# Designing a minibinder for a phage tail assembly chaperone

The target is a tail assembly chaperone protein from an uncultured Caudovirales phage, possibly a single domain of it.

Target sequence: MTLTYTWAVTSLKKTTDVALDIDNVVVQTTWTCTGTDEDGDSGTFNGATPFPLSSVDPATFIPYEDLTEADVLGWIQAVVVGGYKDHVDAQINKQIALQKDPVVEVPEGDFPWEEPTPTPPAS

Starting binder sequence: SLELDEEQVVDALNKARAAGTLKVDDKDADISNWDFKKIIQGQSVEYDELEKEYTLFAQVKVDGKVYNAWVPGVSN

Computed backbone of the complex, before any changes:
Amino acid sequence: MTLTYTWAVTSLKKTTDVALDIDNVVVQTTWTCTGTDEDGDSGTFNGATPFPLSSVDPATFIPYEDLTEADVLGWIQAVVVGGYKDHVDAQINKQIALQKDPVVEVPEGDFPWEEPTPTPPAS
Amino acid sequence: SLELDEEQVVDALNKARAAGTLKVDDKDADISNWDFKKIIQGQSVEYDELEKEYTLFAQVKVDGKVYNAWVPGVSN
């Protein structure tokens, strides 16, 4: 089953880097990664990824006014690798699997070893 | 759905470590001095349909090594 992935940035937080005298440095993000299968079933991972001021690389810095969603997703996707990406995929696939085969709670009284409940005396 | 802000995430991780309920994917890791506020690379609040509870997932980086951590049964 091949999944189609859709990523989105859902929030940003920004601050001033006083040491470098740079305004509007993005330091926190929230995002989603949604996987959809060919049957139209989907799972969504909701993540948060910080970018502390110490992580700013002046050689690749993008001013806030020029920043695109694709730029921020690029930063996020560079962090969401290896075991993190495996966890994201596991959560998406788990959500899809539950849609295909839901876990159904068995009500008390319906356990297979229980005899049919007799009709209670009239109250 | 459950949402936790950054302070609530750090608090949940600290409480789980103190209670001995924090799960980490390296059983030999010495987590006693982890400063979660500084080391978190990512987190998610995830619902467990089987346990009917929310689990906090966090990925942390300590001295260049990356760990996955879980706090079962979180709330706000």
């Amino acid at each position: 089953m091949t999944l189609t992935y859709t990523w989105a940035v859902t929030s940003l937080k920004k601050t001033t880097d006083v040491a470098l005298d740079i305004d509007n440095v993005v330091v926190q993000t929230t995002w989603t990664c949604t996987g959809t299968d060919e049957d139209g079933d989907s799972g969504t991972f909701n993540g948060a990824t910080p970018f502390p001021l110490s992580s700013v690389d002046p050689a690749t810095f993008i001013p806030y006014e020029d920043l695109t969603e694709a730029d921020v997703l690029g930063w996020i996707q560079a962090v969401v690798v290896g075991g993190y990406k495996d966890h994201v995929d596991a959560q998406i696939n788990k959500q899809i699997a539950l849609q295909k085969d839901p876990v159904v709670e068995v009500p008390e009284g319906d356990f297979p070893w229980e005899e049919p409940t007799p009709t209670p005396p009239a109250s | 759905s459950l949402e936790l802000d950054e302070e609530q995430v750090v608090d949940a991780l600290n409480k789980a470590r103190a209670a001995g309920t924090l799960k980490v994917d390296d059983k030999d890791a010495d987590i006693s001095n982890w400063d979660f506020k500084k080391i978190i690379q990512g987190q998610s609040v995830e619902y467990d349909e089987l346990e009917k509870e929310y689990t906090l997932f966090a990925q942390v980086k300590v001295d260049g090594k990356v760990y996955n951590a879980w706090v079962p049964g979180v709330s706000n």

All structures and binding outcomes here are computational predictions, and none has been measured.

## 1. G20→D/Q43→F/Q59→R

In the starting binder, loop residue G20 has no lasting target contact. Q43, on the first strand, lies against target A48 and pairs with its backbone, while Q59, on the second, rests on target Y84.

This candidate is predicted to stabilize the complex and becomes the parent sequence. F43 keeps the A48 contacts and reaches target P50, R59 covers target G83 as well as Y84, and D20 stays clear. Binder E46 gains packing against target F45, though E6 and S44 each give up a hydrogen bond. The larger side chains probably bury more surface, but their contributions cannot be separated.

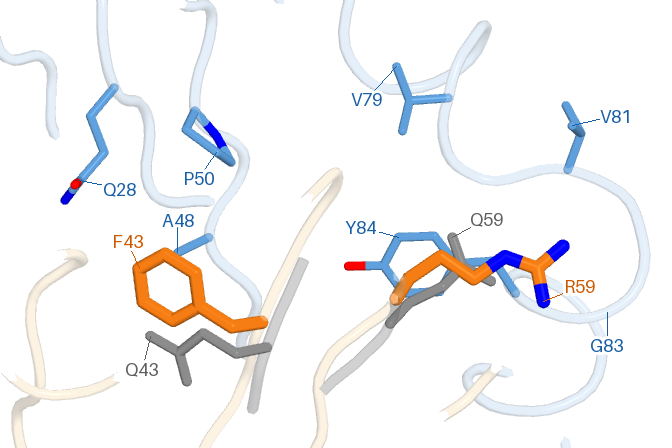
Q43→F and Q59→R near target A48, P50, G83 and Y84, with old side chains gray, new ones orange and target residues blue. Here and below, any dashes link polar atoms that lie close in one sampled model; the text goes by what most predictions agree on, which may be fewer bonds.

## 2. I40→F

Binder I40 sits in a loop and leans on target P50. With phenylalanine here, the design is far less likely to bind, by the model, and no reliable pose emerges. Both residues are hydrophobic, so shape may be the issue: a rigid ring may not fit where the branched chain does.

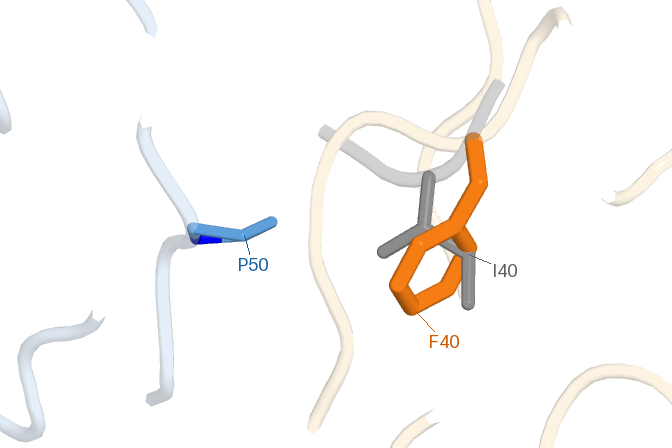
I40→F beside target P50.

## 3. N68→L

N68, on the binder's third strand, only grazes the target helix at G83, Y84 and H87. The mutation is expected to reduce affinity. L68 finds no steady partner, and binder F43, F57 and R59 lose packing against target P50, Y84 and G83, respectively, although R59 gains a hydrogen bond to the G83 backbone. The small polar amide may help its neighbors settle against the target.

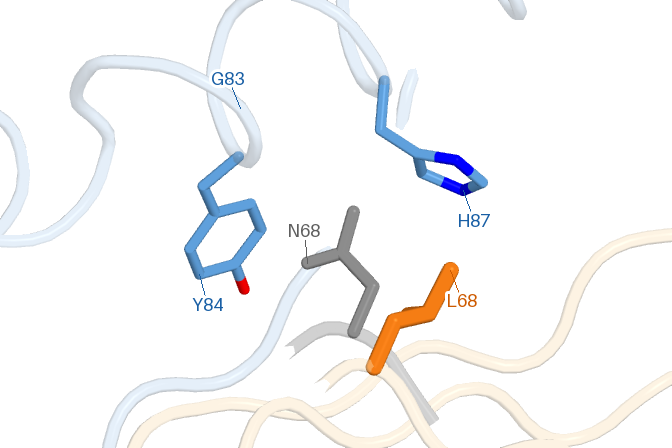
N68→L with target G83, Y84 and H87.

## 4. Q41→T/K52→Y/F57→L

Among these binder strand residues, Q41 touches target V79, K52 has no persistent contact, and F57 lies against target Y84 and H87. The candidate is expected to be a much weaker binder, and cannot be placed with confidence. Removing an aromatic ring from between aromatic partners is a plausible cause, though the other mutations may contribute.

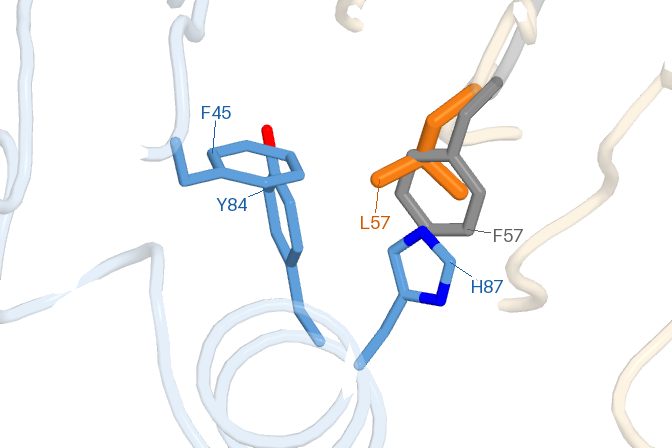
F57→L with target F45, Y84 and H87.

## 5. N68→F

The parent sequence still has N68, lightly brushing target G83, Y84 and H87. Phenylalanine is predicted to destabilize the complex severely, leaving the binding mode unresolved. Taken with the leucine result, this suggests that the position has little use for hydrophobic bulk, despite the aromatic rings nearby.

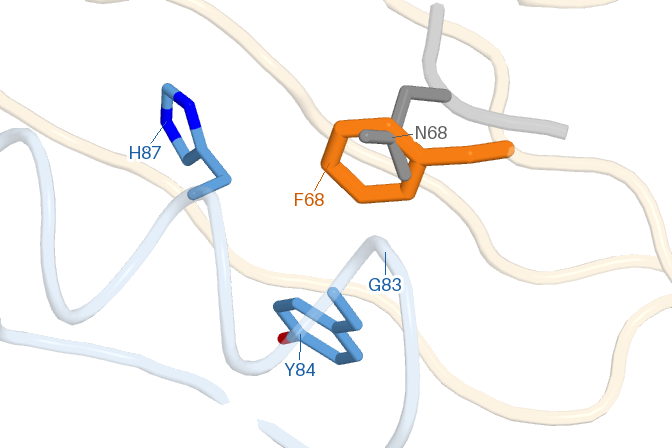
N68→F with target G83, Y84 and H87.

## 6. E6→N

E6, in the binder's first helix, makes a backbone hydrogen bond with target Q28. Asparagine is expected to reduce affinity sharply, and the model finds no dependable arrangement. A backbone contact does little to explain this. Asparagine's low helix propensity could play a part.

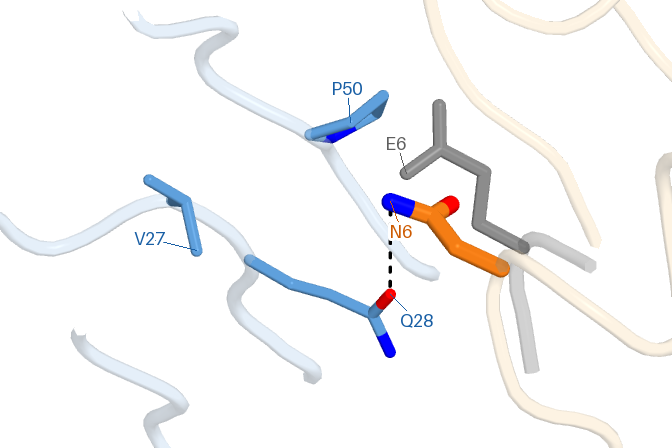
E6→N near target V27, Q28 and P50.

## 7. D5→G

Just before that helix, binder D5 forms a salt bridge with target K13. By the model, the glycine candidate is much less likely to bind, and its placement is uncertain. Glycine removes the charge, but it also loosens the backbone and has no side chain to cap a helix, so the salt bridge need not be the cause.

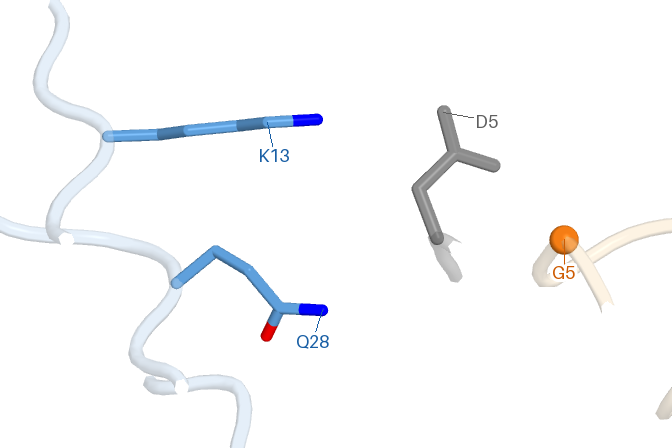
D5→G with target K13 and Q28.

## 8. Q41→R/E46→P/L50→Q

Binder Q41 contacts target V79, and loop residue L50 contacts target V103. E46, on the first strand, nestles against target F45, H87 and Q91 and hydrogen-bonds to H87.

A far weaker binder is predicted, with no trustworthy pose. Proline is the likeliest culprit, since it removes the carboxylate and fits poorly in a strand, but it is not tested alone.

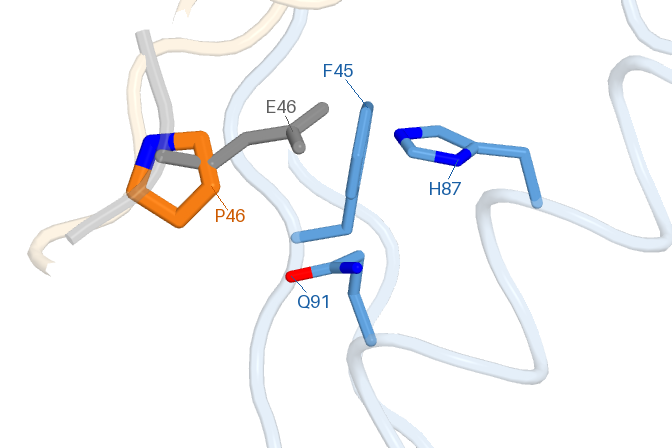
E46→P, laid onto the parent sequence's pose, with target F45, H87 and Q91.

## 9. L50→E

Here the only mutation is at binder L50, the loop residue resting on target V103. It is expected to enhance affinity greatly, and the candidate becomes the parent sequence.

E50 makes no steady target contact. Elsewhere, binder E6 gains packing against target Q28, while F57 loses it against target Y84. These changes do not account for so large a gain. Perhaps a charged, solvent-facing residue suits this loop better than a hydrophobic one.

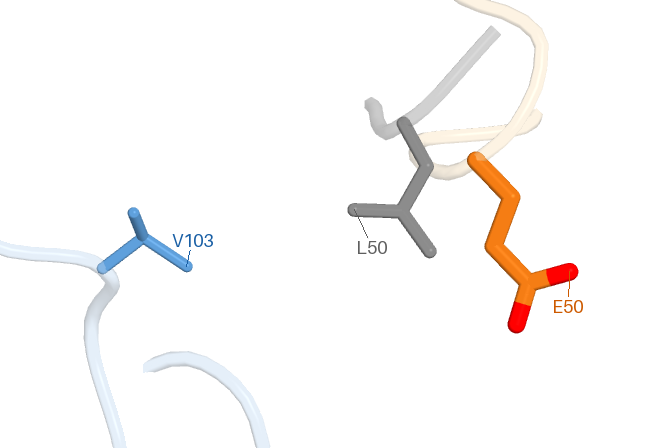
L50→E with target V103.

## 10. E6→L/I31→V/F43→Y

Binder E6 now lies against target Q28 and P50, keeping its backbone hydrogen bond with Q28. Loop residue I31 has no regular contact, and F43 pairs with the backbone of target A48 while covering A48 and P50.

The model finds this candidate more likely to bind, and it takes over as the parent sequence. Y43 retains the A48 contacts and trades P50 packing for a hydrogen bond to target Q28. L6 merely skims P50, and V31 stays off the target. Binder F57 regains target Y84, and N68 hydrogen-bonds to the backbone of target G83.

The tyrosine hydroxyl is an attractive explanation, though it is not isolated. The gain comes despite the loss of both E6 and the salt bridge between binder D5 and target K13, so neither appears essential.

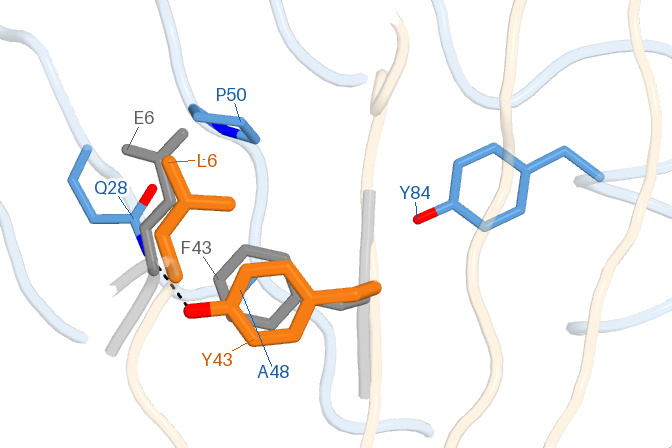
F43→Y and E6→L near target Q28, A48, P50 and Y84.

## 11. Q41→I/F57→Q/R59→L

Binder Q41 now makes only glancing contact with target T49, P50 and V79. F57 packs against target Y84 and H87, and R59 against G83 and Y84.

Together the mutations are predicted to destabilize the complex greatly. I41 remains marginal, Q57 holds only H87, and L59 contacts Y84 and H87 but not G83. Binder E46 loses packing against target F45 and H87, and N68 loses its hydrogen bond. The residues facing the target helix seem to depend on one another for position.

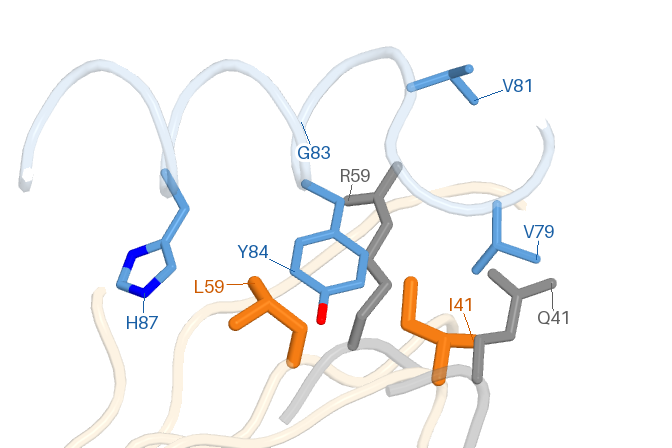
R59→L and Q41→I near target V79, G83, Y84 and H87.

## 12. L6→P/F57→Y/N68→K

In the parent sequence, L6 brushes target P50, F57 rests on target Y84 and H87, and N68 bonds to the target G83 backbone. Predicted affinity falls steeply, and no convincing complex is found. Each mutation offers a possible reason: proline can distort the helix, tyrosine may bury a hydroxyl, and lysine may be too long to replace the amide.

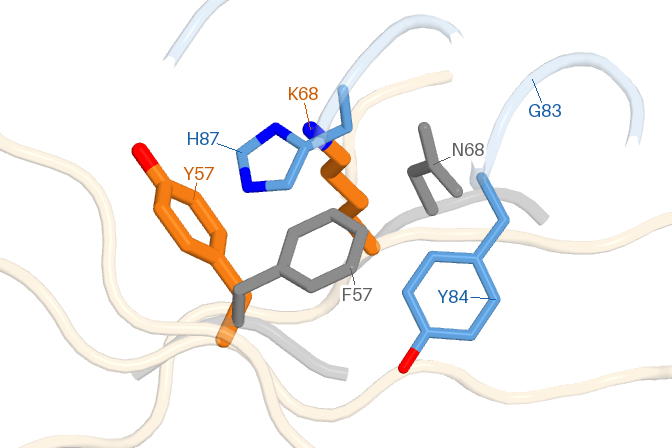
F57→Y and N68→K, laid onto the parent sequence's pose, with target G83, Y84 and H87.

## 13. Q41→W/E46→Q/E49→W

Binder Q41 lies at the fringe of target T49, P50 and V79. E46 contacts target F45, H87 and Q91, with its hydrogen bond to H87, and loop residue E49 lies along target L98.

This candidate is expected to be a far weaker binder, and its pose shifts. W41 meets target P52 and S55 and hydrogen-bonds to S54, Q46 moves to target T30, N46 and G47, and W49 only grazes target N46. New contacts from binder F57, N68 and W70 accompany the loss of those to target G83. The bulky rings or the lost negative charges may displace the binder into a poorer fit.

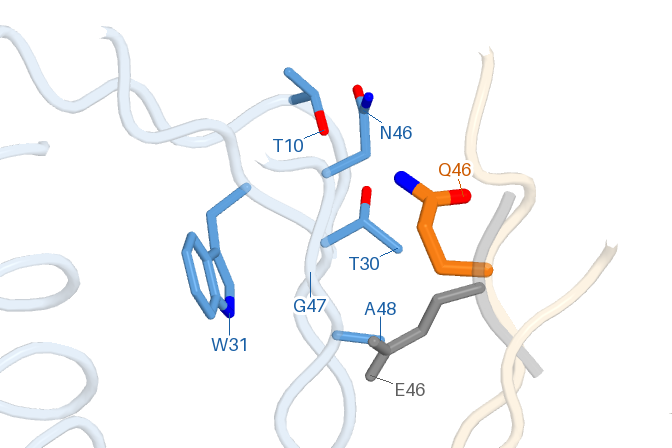
E46→Q, with the old binder laid onto the new pose, near target T30, N46 and G47.

## 14. Y43→R/E46→L/R59→Y

Binder Y43 links target Q28 and A48, E46 engages target F45, H87 and Q91, and R59 covers target G83 and Y84. The combination is expected to reduce affinity.

R43 keeps the A48 contacts without the Q28 bond, and L46 retains only Q91. Y59 takes over packing against F45 and H87 and the hydrogen bond to H87. Binder Q41 and V66 gain contacts, while F57 loses target Y84 and N68 its bond to G83. This may be partial compensation, with tyrosine doing some of the work of E46.

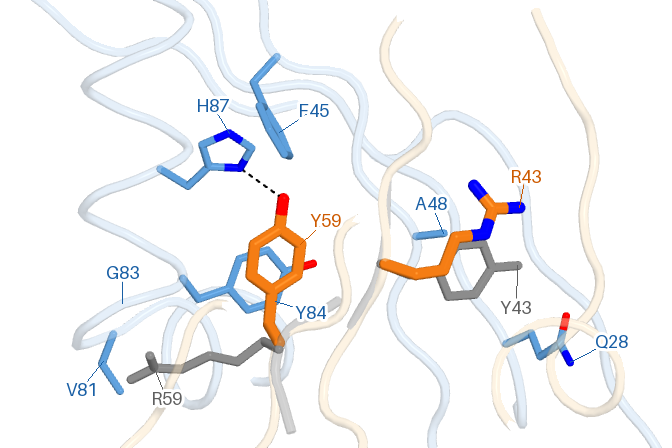
R59→Y and Y43→R near target Q28, F45, A48, Y84 and H87.

## 15. Q41→F/S44→G/E46→S

All three positions lie on the binder's first strand. Q41 skims target T49, P50 and V79, S44 touches target F45, and E46 spans target F45, H87 and Q91. The model rates binding as far less likely and settles on no clear pose. Glycine may loosen the strand, and serine is probably too short to reach the partners of E46.

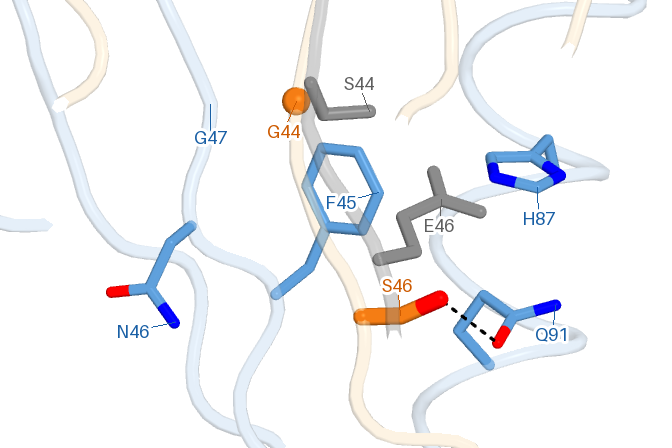
E46→S and S44→G near target F45, N46, H87 and Q91.

## 16. I40→S/E46→T/R59→I

Binder I40 rests on target P50, E46 on target F45, H87 and Q91, and R59 on target G83 and Y84. A large destabilization of the complex is predicted, with no credible placement. Every replacement is smaller than the original, so several parts of the interface may lose contact at once.

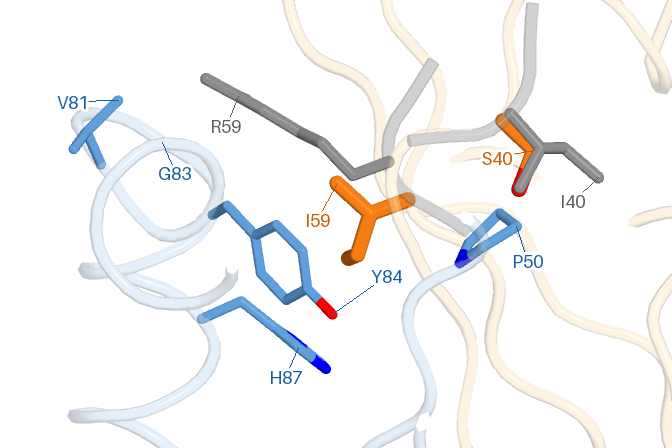
R59→I and I40→S near target P50, G83, Y84 and H87.

## 17. E46→Y/E49→R/R59→L

Binder E46 hydrogen-bonds to target H87 beside F45 and Q91, E49 touches target L98, and R59 lies over target G83 and Y84. This candidate is expected to bind much more weakly, and its orientation is undetermined. Tyrosine may crowd the space around H87, but the charge reversal at 49 and the shorter side chain at 59 could matter too.

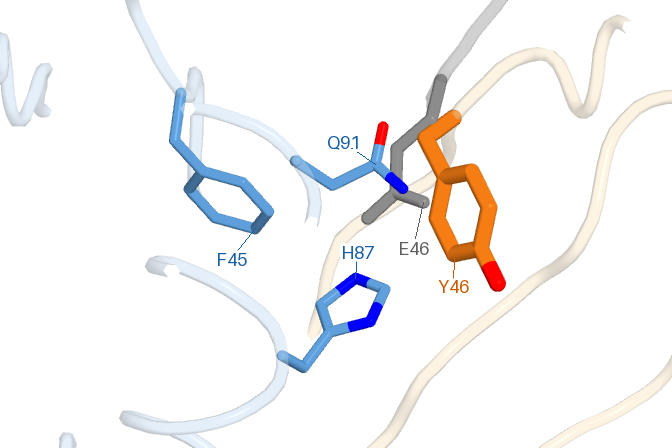
E46→Y with target F45, H87 and Q91.

## What the predictions favor

The best design is candidate 10, which carries E6→L/G20→D/I31→V/Q43→Y/L50→E/Q59→R relative to the start. It is expected to be a much stronger binder than the starting design, and its interface is modelled with confidence.

Final binder sequence: SLELDLEQVVDALNKARAADTLKVDDKDADVSNWDFKKIIQGYSVEYDEEEKEYTLFARVKVDGKVYNAWVPGVSN

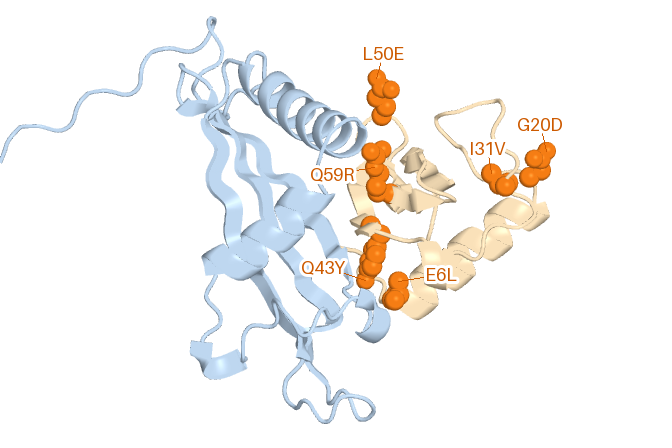
The final complex, with the target pale blue, the binder pale orange and side chains that differ from the start as orange spheres.

The predictions favor a binder that pairs a strand with the target backbone at A48 and lays side chains across the target's G83–Q91 helix. Along that binder strand, they favor tyrosine at 43 to reach target Q28, serine at 44 against target F45, and glutamate at 46 to meet target F45, H87 and Q91. Every candidate lacking E46 fares worse, although each carries other mutations.

Facing the helix, the preferred binder residues are phenylalanine at 57 against target Y84 and H87, a long arginine at 59 across G83 and Y84, and a small polar asparagine at 68 for the G83 backbone. The evidence at 57 and 59 also comes from combined mutations. At the edges, binder I40 supplies aliphatic packing on target P50, E49 lies along target L98, and position 50 does better with glutamate than with leucine.

Single mutations argue against phenylalanine at binder position 40, hydrophobic bulk at 68, glycine at 5 and asparagine at 6. Combined mutations also counsel caution with proline in the helix or pairing strand, and with replacing Q41.